Client: An exposed tyrosine sits on a helix of my target, Rps11 from an unclassified apicomplexan, beside the edge of a sheet. I have an 89-residue minibinder for that site.

Target: MNIHITPINLVIKFNNKNIFITIVNTVLNKVLGVYSCGSCGFKGRRKNSPFAASQLAKKVALKLLSAGYFYCNISFNGISSHRYIILNTLIKTSLKDKNLTLVSIKDTTSVPFNGCRPSKRKSR

Starting design: HDEEEEIRRIRRELRRAGRRLRRRARRFRGRRFRLRERLRFRFRGEDGEFPFIIIRDGDDDDDDSITIIFPPDRPIPPPLLRALLLFLN

A model of the two together, with the target as the first chain:
């Protein structure tokens, strides 16, 4: 069994229509996979539903656990009410009595608008 | 102490730290800068103390970030996780 000692990075992106989770191995600087609510079979406005978010999170958790990743870093990009359901589903999903452990959560607030000068953001 | 009071205390400390960071940033008078503040917390909940770290980074180019670091050897108390996510949101 390969057990990866370095946490895997999950980049979770939200927009009004969909949710994306990108699996990144920072040691190799390599994207291992990209999953979305569409890749889970949801269509239209259902791609941004609480149920779709939880199903996406469950699919990603099972993929990580089956590949021997038990530790993850989370990076959020975008505002969403689904942040908690995604994280809670990730940590509660088990495979053969194994669960993911959250090592860190990061929120990036930079929103570069093309043609706009950089500005300082108020902390949240 | 109950868990709600612990969450309120942690939020107050986070707000104070944000104000401190902003005050330090103003003292650079438009010069290039990079500021980092590391805050160590303990959440006193039903299952004992849960330590965690919040790192706030900022510079004059609007590259602000907040990172929360958890101990790898124990589960995150759900009320704490929910409160931290609300803080980020």
């Amino acid at each position: 069994m390969n057990i990866h000692i370095t946490p895997i990075n999950l980049v979770i992106k939200f927009n009004n229509k969909n949710i994306f989770i990108t699996i990144v191995n920072t040691v190799l600087n390599k994207v291992l996979g990209v999953y979305s609510c569409g890749s889970c079979g949801f269509k239209g406005r259902r791609k941004n539903s609480p149920f779709a978010a939880s199903q996406l999170a469950k699919k990603v958790a099972l993929k990580l656990l089956s590949a021997g990743y038990f530790y993850c870093n989370i990076s959020f990009n975008g505002i969403s009410s689904h942040r908690y359901i995604i994280l809670n589903t990730l940590i509660k999903t088990s495979l053969k009595d194994k669960n993911l452990t959250l090592v860190s959560i990061k929120d990036t607030t930079s929103v570069p608008f093309n043609g706009c000068r950089p500005s300082k953001r108020k902390s949240r | 102490h109950d868990e709600e009071e612990e969450i309120r205390r942690i939020r107050r400390e986070l707000r104070r730290a944000g104000r401190r960071l902003r005050r330090r940033a103003r003292r650079f008078r438009g010069r290039r800068f990079r500021l980092r503040e590391r805050l160590r917390f303990r959440f006193r909940g039903e299952d004992g103390e849960f330590p965690f770290i919040i790192i706030r980074d900022g510079d004059d180019d609007d590259d602000d970030s907040i990172t929360i670091i958890f101990p790898p050897d124990r589960p995150i108390p759900p009320p704490l996780l929910r409160a931290l996510l609300l803080f980020l949101n």

Consultant: Every structure and binding change here is a computed prediction, not an observation. The binder's third strand pairs with the target's Val103, Ile105 and Asp107, while its second helix rests on the target's Tyr84 and Leu87.

Client: Binder Leu86, in that helix, has no steady target contact. With L86D, do we lose predicted affinity?

Consultant: No, we gain it, and this becomes the working design. Asp86 makes no steady contact either, so the cause is unclear, though binder Phe70 now also touches the target's Ser104.

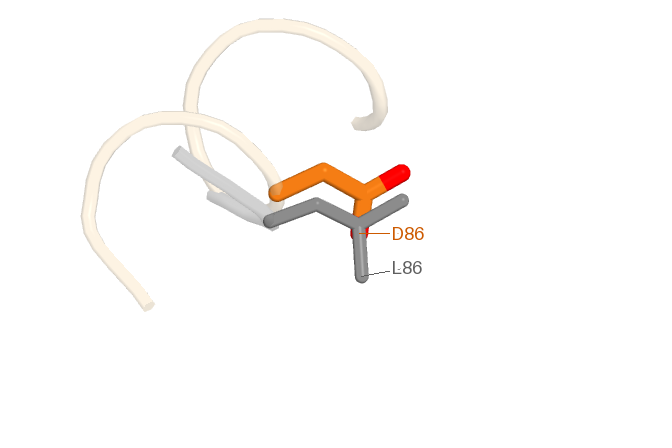
L86D, with the old side chain gray and the new orange; target residues, blue in these close-ups, are too distant to appear. Throughout, dashed lines are the polar contacts of just the one model drawn; only those that persist from model to model count as bonds in the text.

Client: Binder Ile69 grazes target Val103 and Ser104. Phe70 lies against target residues 102 to 105, hydrogen bonding to Val103's backbone. Any predicted benefit from I69L with F70R?

Consultant: None, it's a large liability, with no credible pose. Burying a charge in that greasy patch may be responsible, but the edits aren't separated.

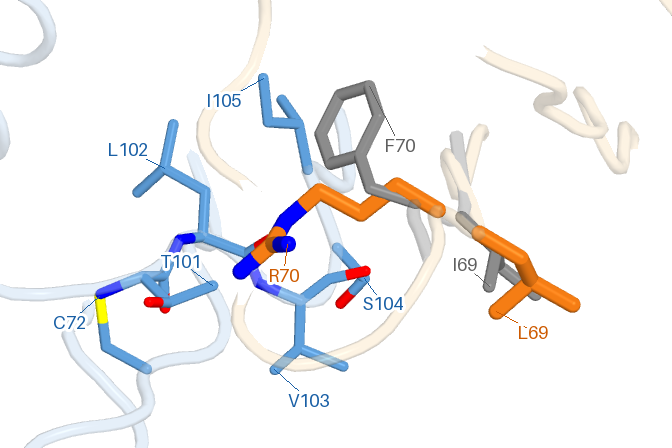
F70R and I69L laid onto the earlier pose, near target Leu102, Val103, Ser104 and Ile105.

Client: Would F70A at that patch, plus R82K where the binder meets target Tyr84, change predicted binding?

Consultant: Yes, it's far weaker, again without a reliable pose. Alanine probably leaves the patch uncovered, though lysine may contribute.

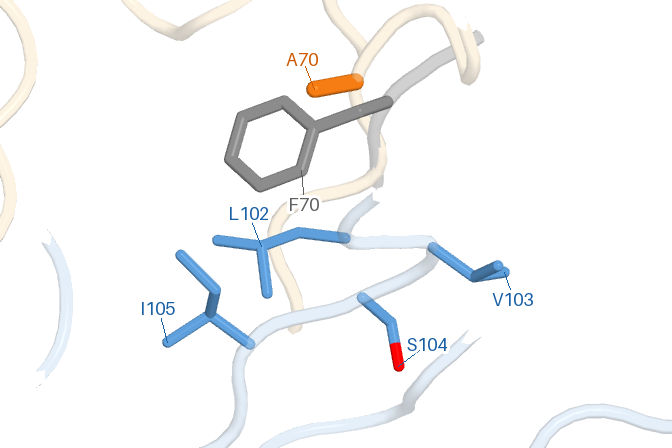
F70A beside target Leu102, Val103, Ser104 and Ile105.

Client: Arg22, in the binder's first helix, touches target Ser123. Is R22K a predicted gain-of-affinity edit?

Consultant: No, affinity is essentially unchanged. Lysine holds no steady contact, so that touch seems dispensable.

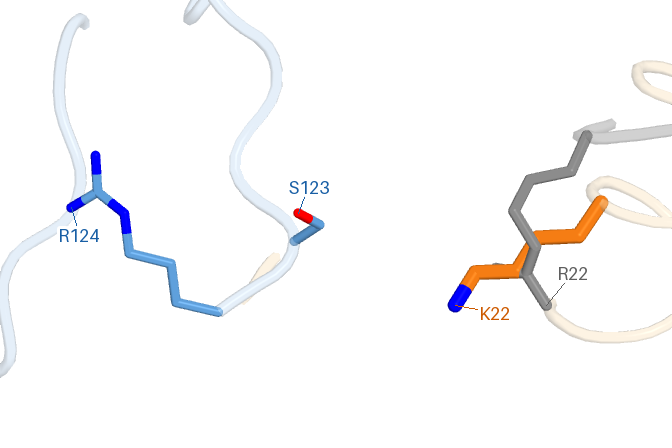
R22K near target Ser123 and Arg124.

Client: Binder Ile66 pairs with target Asp107 and touches Arg124; Leu81 sits on target Tyr84 and Leu87. Do I66L and L81I cost predicted affinity?

Consultant: Yes, it falls. The backbone pairing and helix contacts survive, but Leu66 loses Arg124. Either change in branching could spoil the fit.

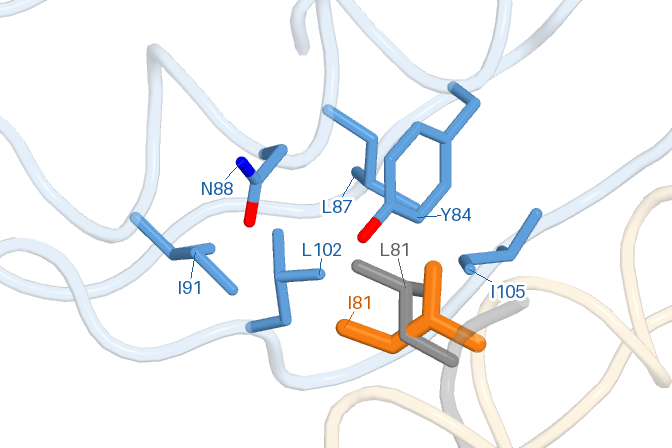
L81I among target Tyr84, Leu87 and Ile91.

Client: Binder loop residue Asp61 rests against target Arg117. Does D61L offer a predicted benefit?

Consultant: No benefit, no harm. Leucine only brushes target Pro112, suggesting the original contact matters little.

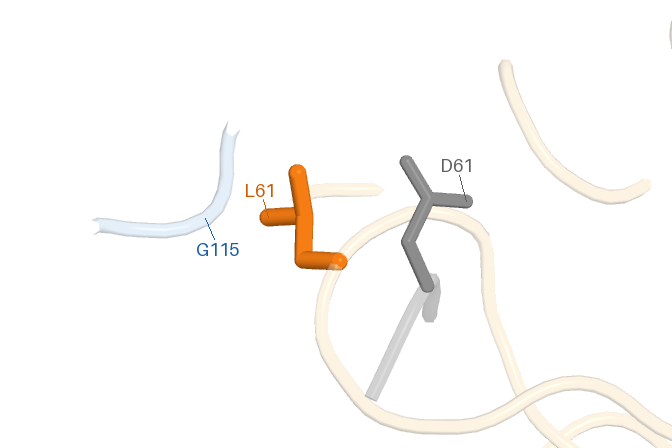
D61L near target Gly115, with the old binder laid onto the new pose.

Client: Binder Leu88 touches target Asp107. Would an L88F variant be expected to bind differently?

Consultant: Yes, more weakly. The ring adds target Ile105, while binder Arg22 loses target Ser123. The extra bulk may fit poorly.

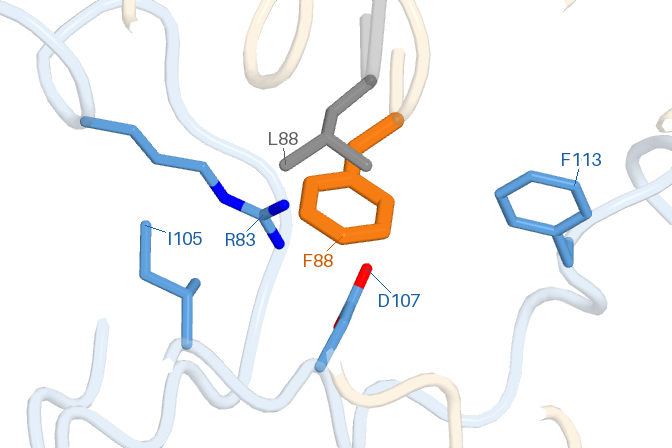
L88F with target Arg83, Ile105, Asp107 and Phe113.

Client: Do F70P and L81P, at the target's Leu102 patch and Tyr84 helix respectively, raise predicted affinity?

Consultant: No, they reduce it sharply, and no convincing pose emerges. Proline lacks the backbone NH used in strand pairing and helices, so either could be disruptive.

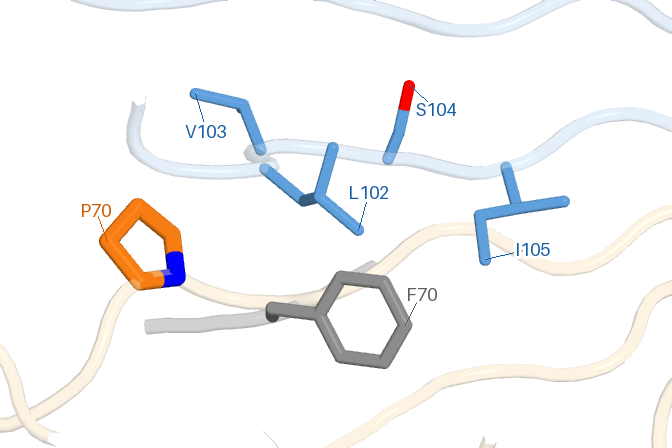
F70P laid onto the earlier pose, by target Leu102, Val103, Ser104 and Ile105.

Client: Binder Asp62 skims target Val111 and Arg117. If we make D62S, do we lose affinity?

Consultant: No, the model keeps it about level. Serine just grazes target Ser110, fitting a tolerant loop position.

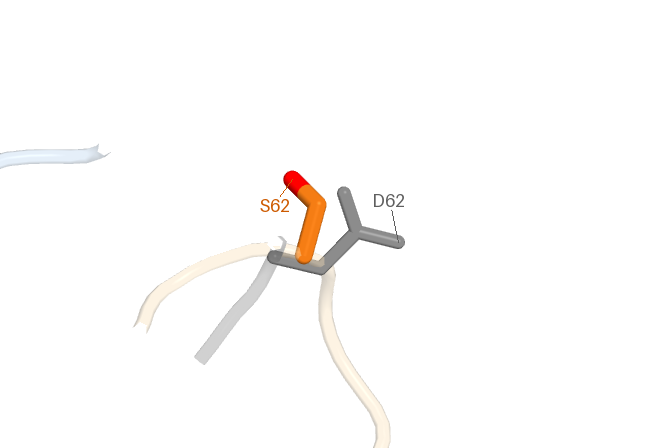
D62S, with the old binder laid onto the new pose and no target residue close enough to draw.

Client: Binder Asp64 brushes target Asp107 and Thr108; Ile68 pairs with target Ile105. Any predicted benefit from D64P with I68L?

Consultant: Neither benefit nor harm. Pro64 has no steady contact, while Leu68 keeps the pairing and adds packing on Ile105. Preserving the backbone bond may be what counts.

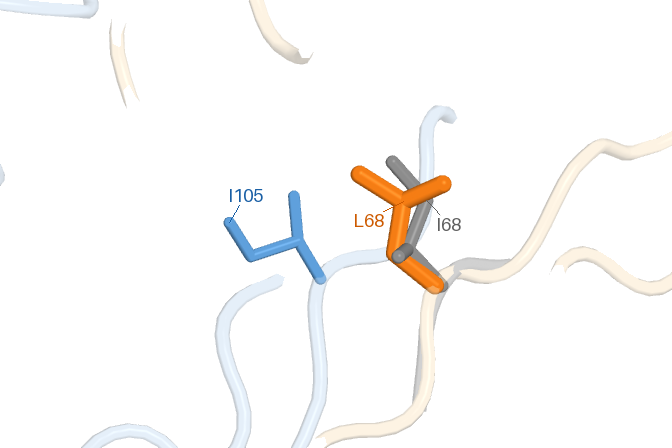
I68L beside target Ile105.

Client: Would I68L at that pairing, with R82F against target Tyr84, bind differently from the working design?

Consultant: Yes, far more weakly in the model. The pairing holds and Phe82 still meets Tyr84, but binder Leu81 loses target Leu87. Since I68L was tolerated alongside D64P, I suspect the ring unsettles the helix.

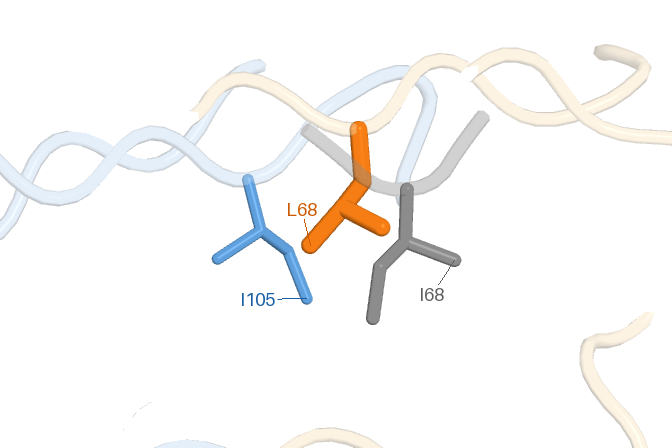
I68L against target Ile105 in this variant.

Client: Arg56, on the binder's second strand, has no steady contact, and Ile69 grazes target Val103 and Ser104. Is R56A with I69T a predicted gain?

Consultant: No, affinity is about the same, although the pose shifts. Ala56 stays clear and Thr69 grazes the same pair, so position 69 apparently needn't be hydrophobic.

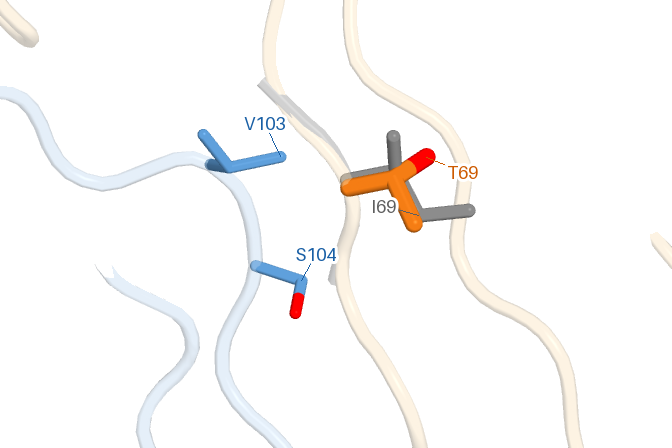
I69T near target Val103 and Ser104.

Client: Binder Arg22 touches target Ser123, and Asp63 skims target Val111. Do R22D and D63E lose predicted affinity?

Consultant: No, it's kept. Neither new residue makes steady contact, while binder Asp64 gains a backbone bond with target Thr109. Both positions look peripheral here.

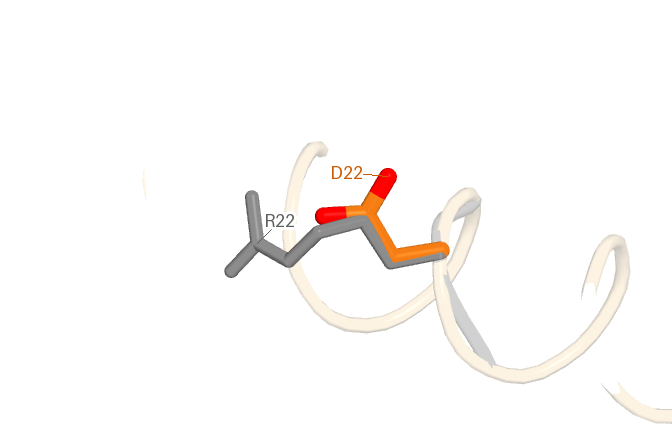
R22D, with the old binder laid onto the new pose and no target residue within drawing range.

Client: Any predicted benefit from D62S with I69Y? The old residues lightly touch target Val111 and Arg117, and Val103 and Ser104, respectively.

Consultant: No benefit, no harm. The pose moves, Ser62 has no steady contact, and Tyr69 settles against target Ser104. Added contact needn't mean added strength.

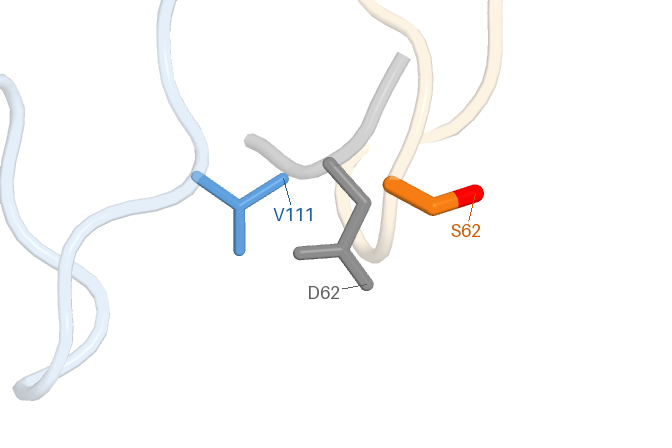
D62S near target Val111, with the old binder laid onto the new pose.

Client: Binder Pro71 grazes target Leu102, and the terminal Asn89 grazes target Ser80 and Arg83. Would P71F with N89D alter predicted binding?

Consultant: Yes, it weakens. Asp89 forms a salt bridge with Arg83, but Phe71 holds no contact. Perhaps losing proline loosens the loop beside Phe70, though either edit could be responsible.

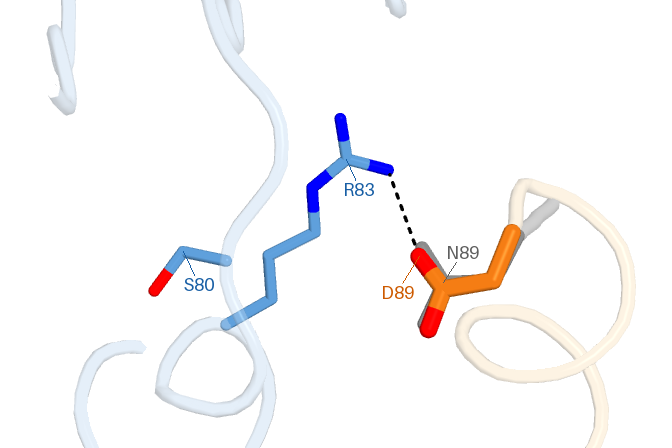
N89D with target Ser80 and Arg83.

Client: Leu21, in the binder's first helix, has no steady contact; its loop residue Asp60 forms a salt bridge with target Arg117. Is L21F with D60G a gain-of-affinity pair?

Consultant: Yes, predicted affinity improves, making this the working design. Neither new residue steadily touches the target, but binder Arg56 and Asp64 gain hydrogen bonds to target Arg124. Glycine might free the loop, or phenylalanine might adjust the fold; neither earns credit alone.

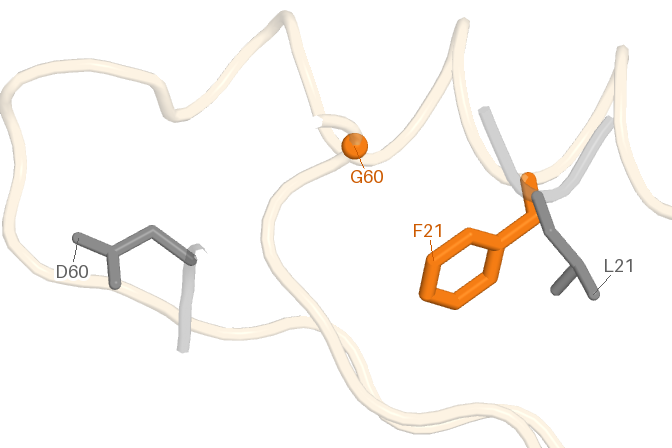
D60G and L21F, with the old binder laid onto the new pose and no target residue near enough to show.

Client: Binder Arg22 now touches target Ser123 and bonds to Arg124's backbone. Leu85 contacts target Arg83, Tyr84, Leu87 and Ile105. With R22H and L85F, do we lose predicted affinity?

Consultant: Yes, it falls. His22 barely reaches its partners, and Phe85 trades Ile105 for target Phe76. Binder Leu81 loses Tyr84, and Asn89 loses contacts with target Ser80 and Arg83. Crowding by the ring is plausible, but the lost arginine bond may matter too.

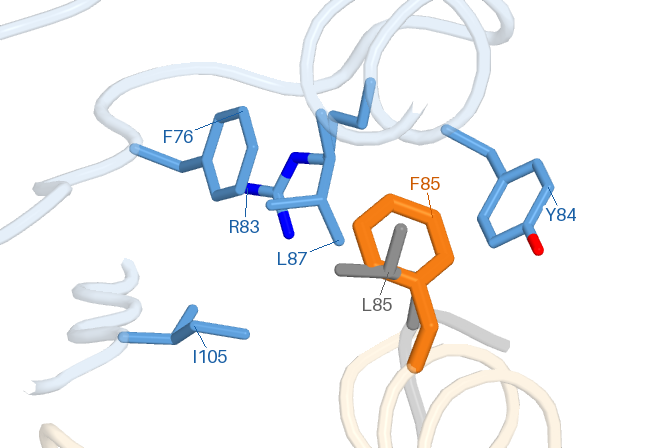
L85F among target Phe76, Arg83, Tyr84, Leu87 and Ile105.

Client: Which design is best overall?

Consultant: The one carrying L86D, L21F and D60G, predicted to bind far better than the start, with a confidently modelled interface.

Final design: HDEEEEIRRIRRELRRAGRRFRRRARRFRGRRFRLRERLRFRFRGEDGEFPFIIIRDGDGDDDDSITIIFPPDRPIPPPLLRALLDFLN

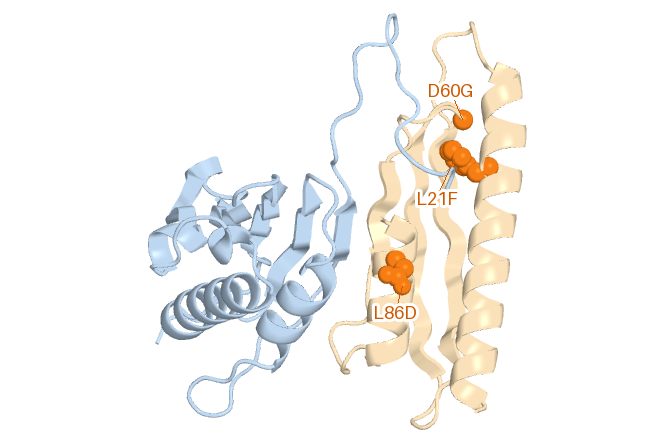
The final complex, target pale blue and binder pale orange, with side chains that differ from the start as orange spheres.

Client: So what does this target want?

Consultant: The predictions favor backbone pairing from binder positions 66, 68 and 70 to target Asp107, Ile105 and Val103, with Phe70's ring covering the Leu102 and Ile105 patch. They favor leucines at binder 81 and 85 against target Tyr84 and Leu87, Arg82 alongside Tyr84, and leucine at 88. Polar partners suit the target's Arg83, Arg117 and terminal Arg124.

Binder positions 61 to 64 and 69 appear tolerant, and the retained edits all lie away from direct contact. The predictions discourage replacing Phe70, putting proline in the contact helix, or adding rings at 82, 85 or 88, though among these only L88F is tested alone.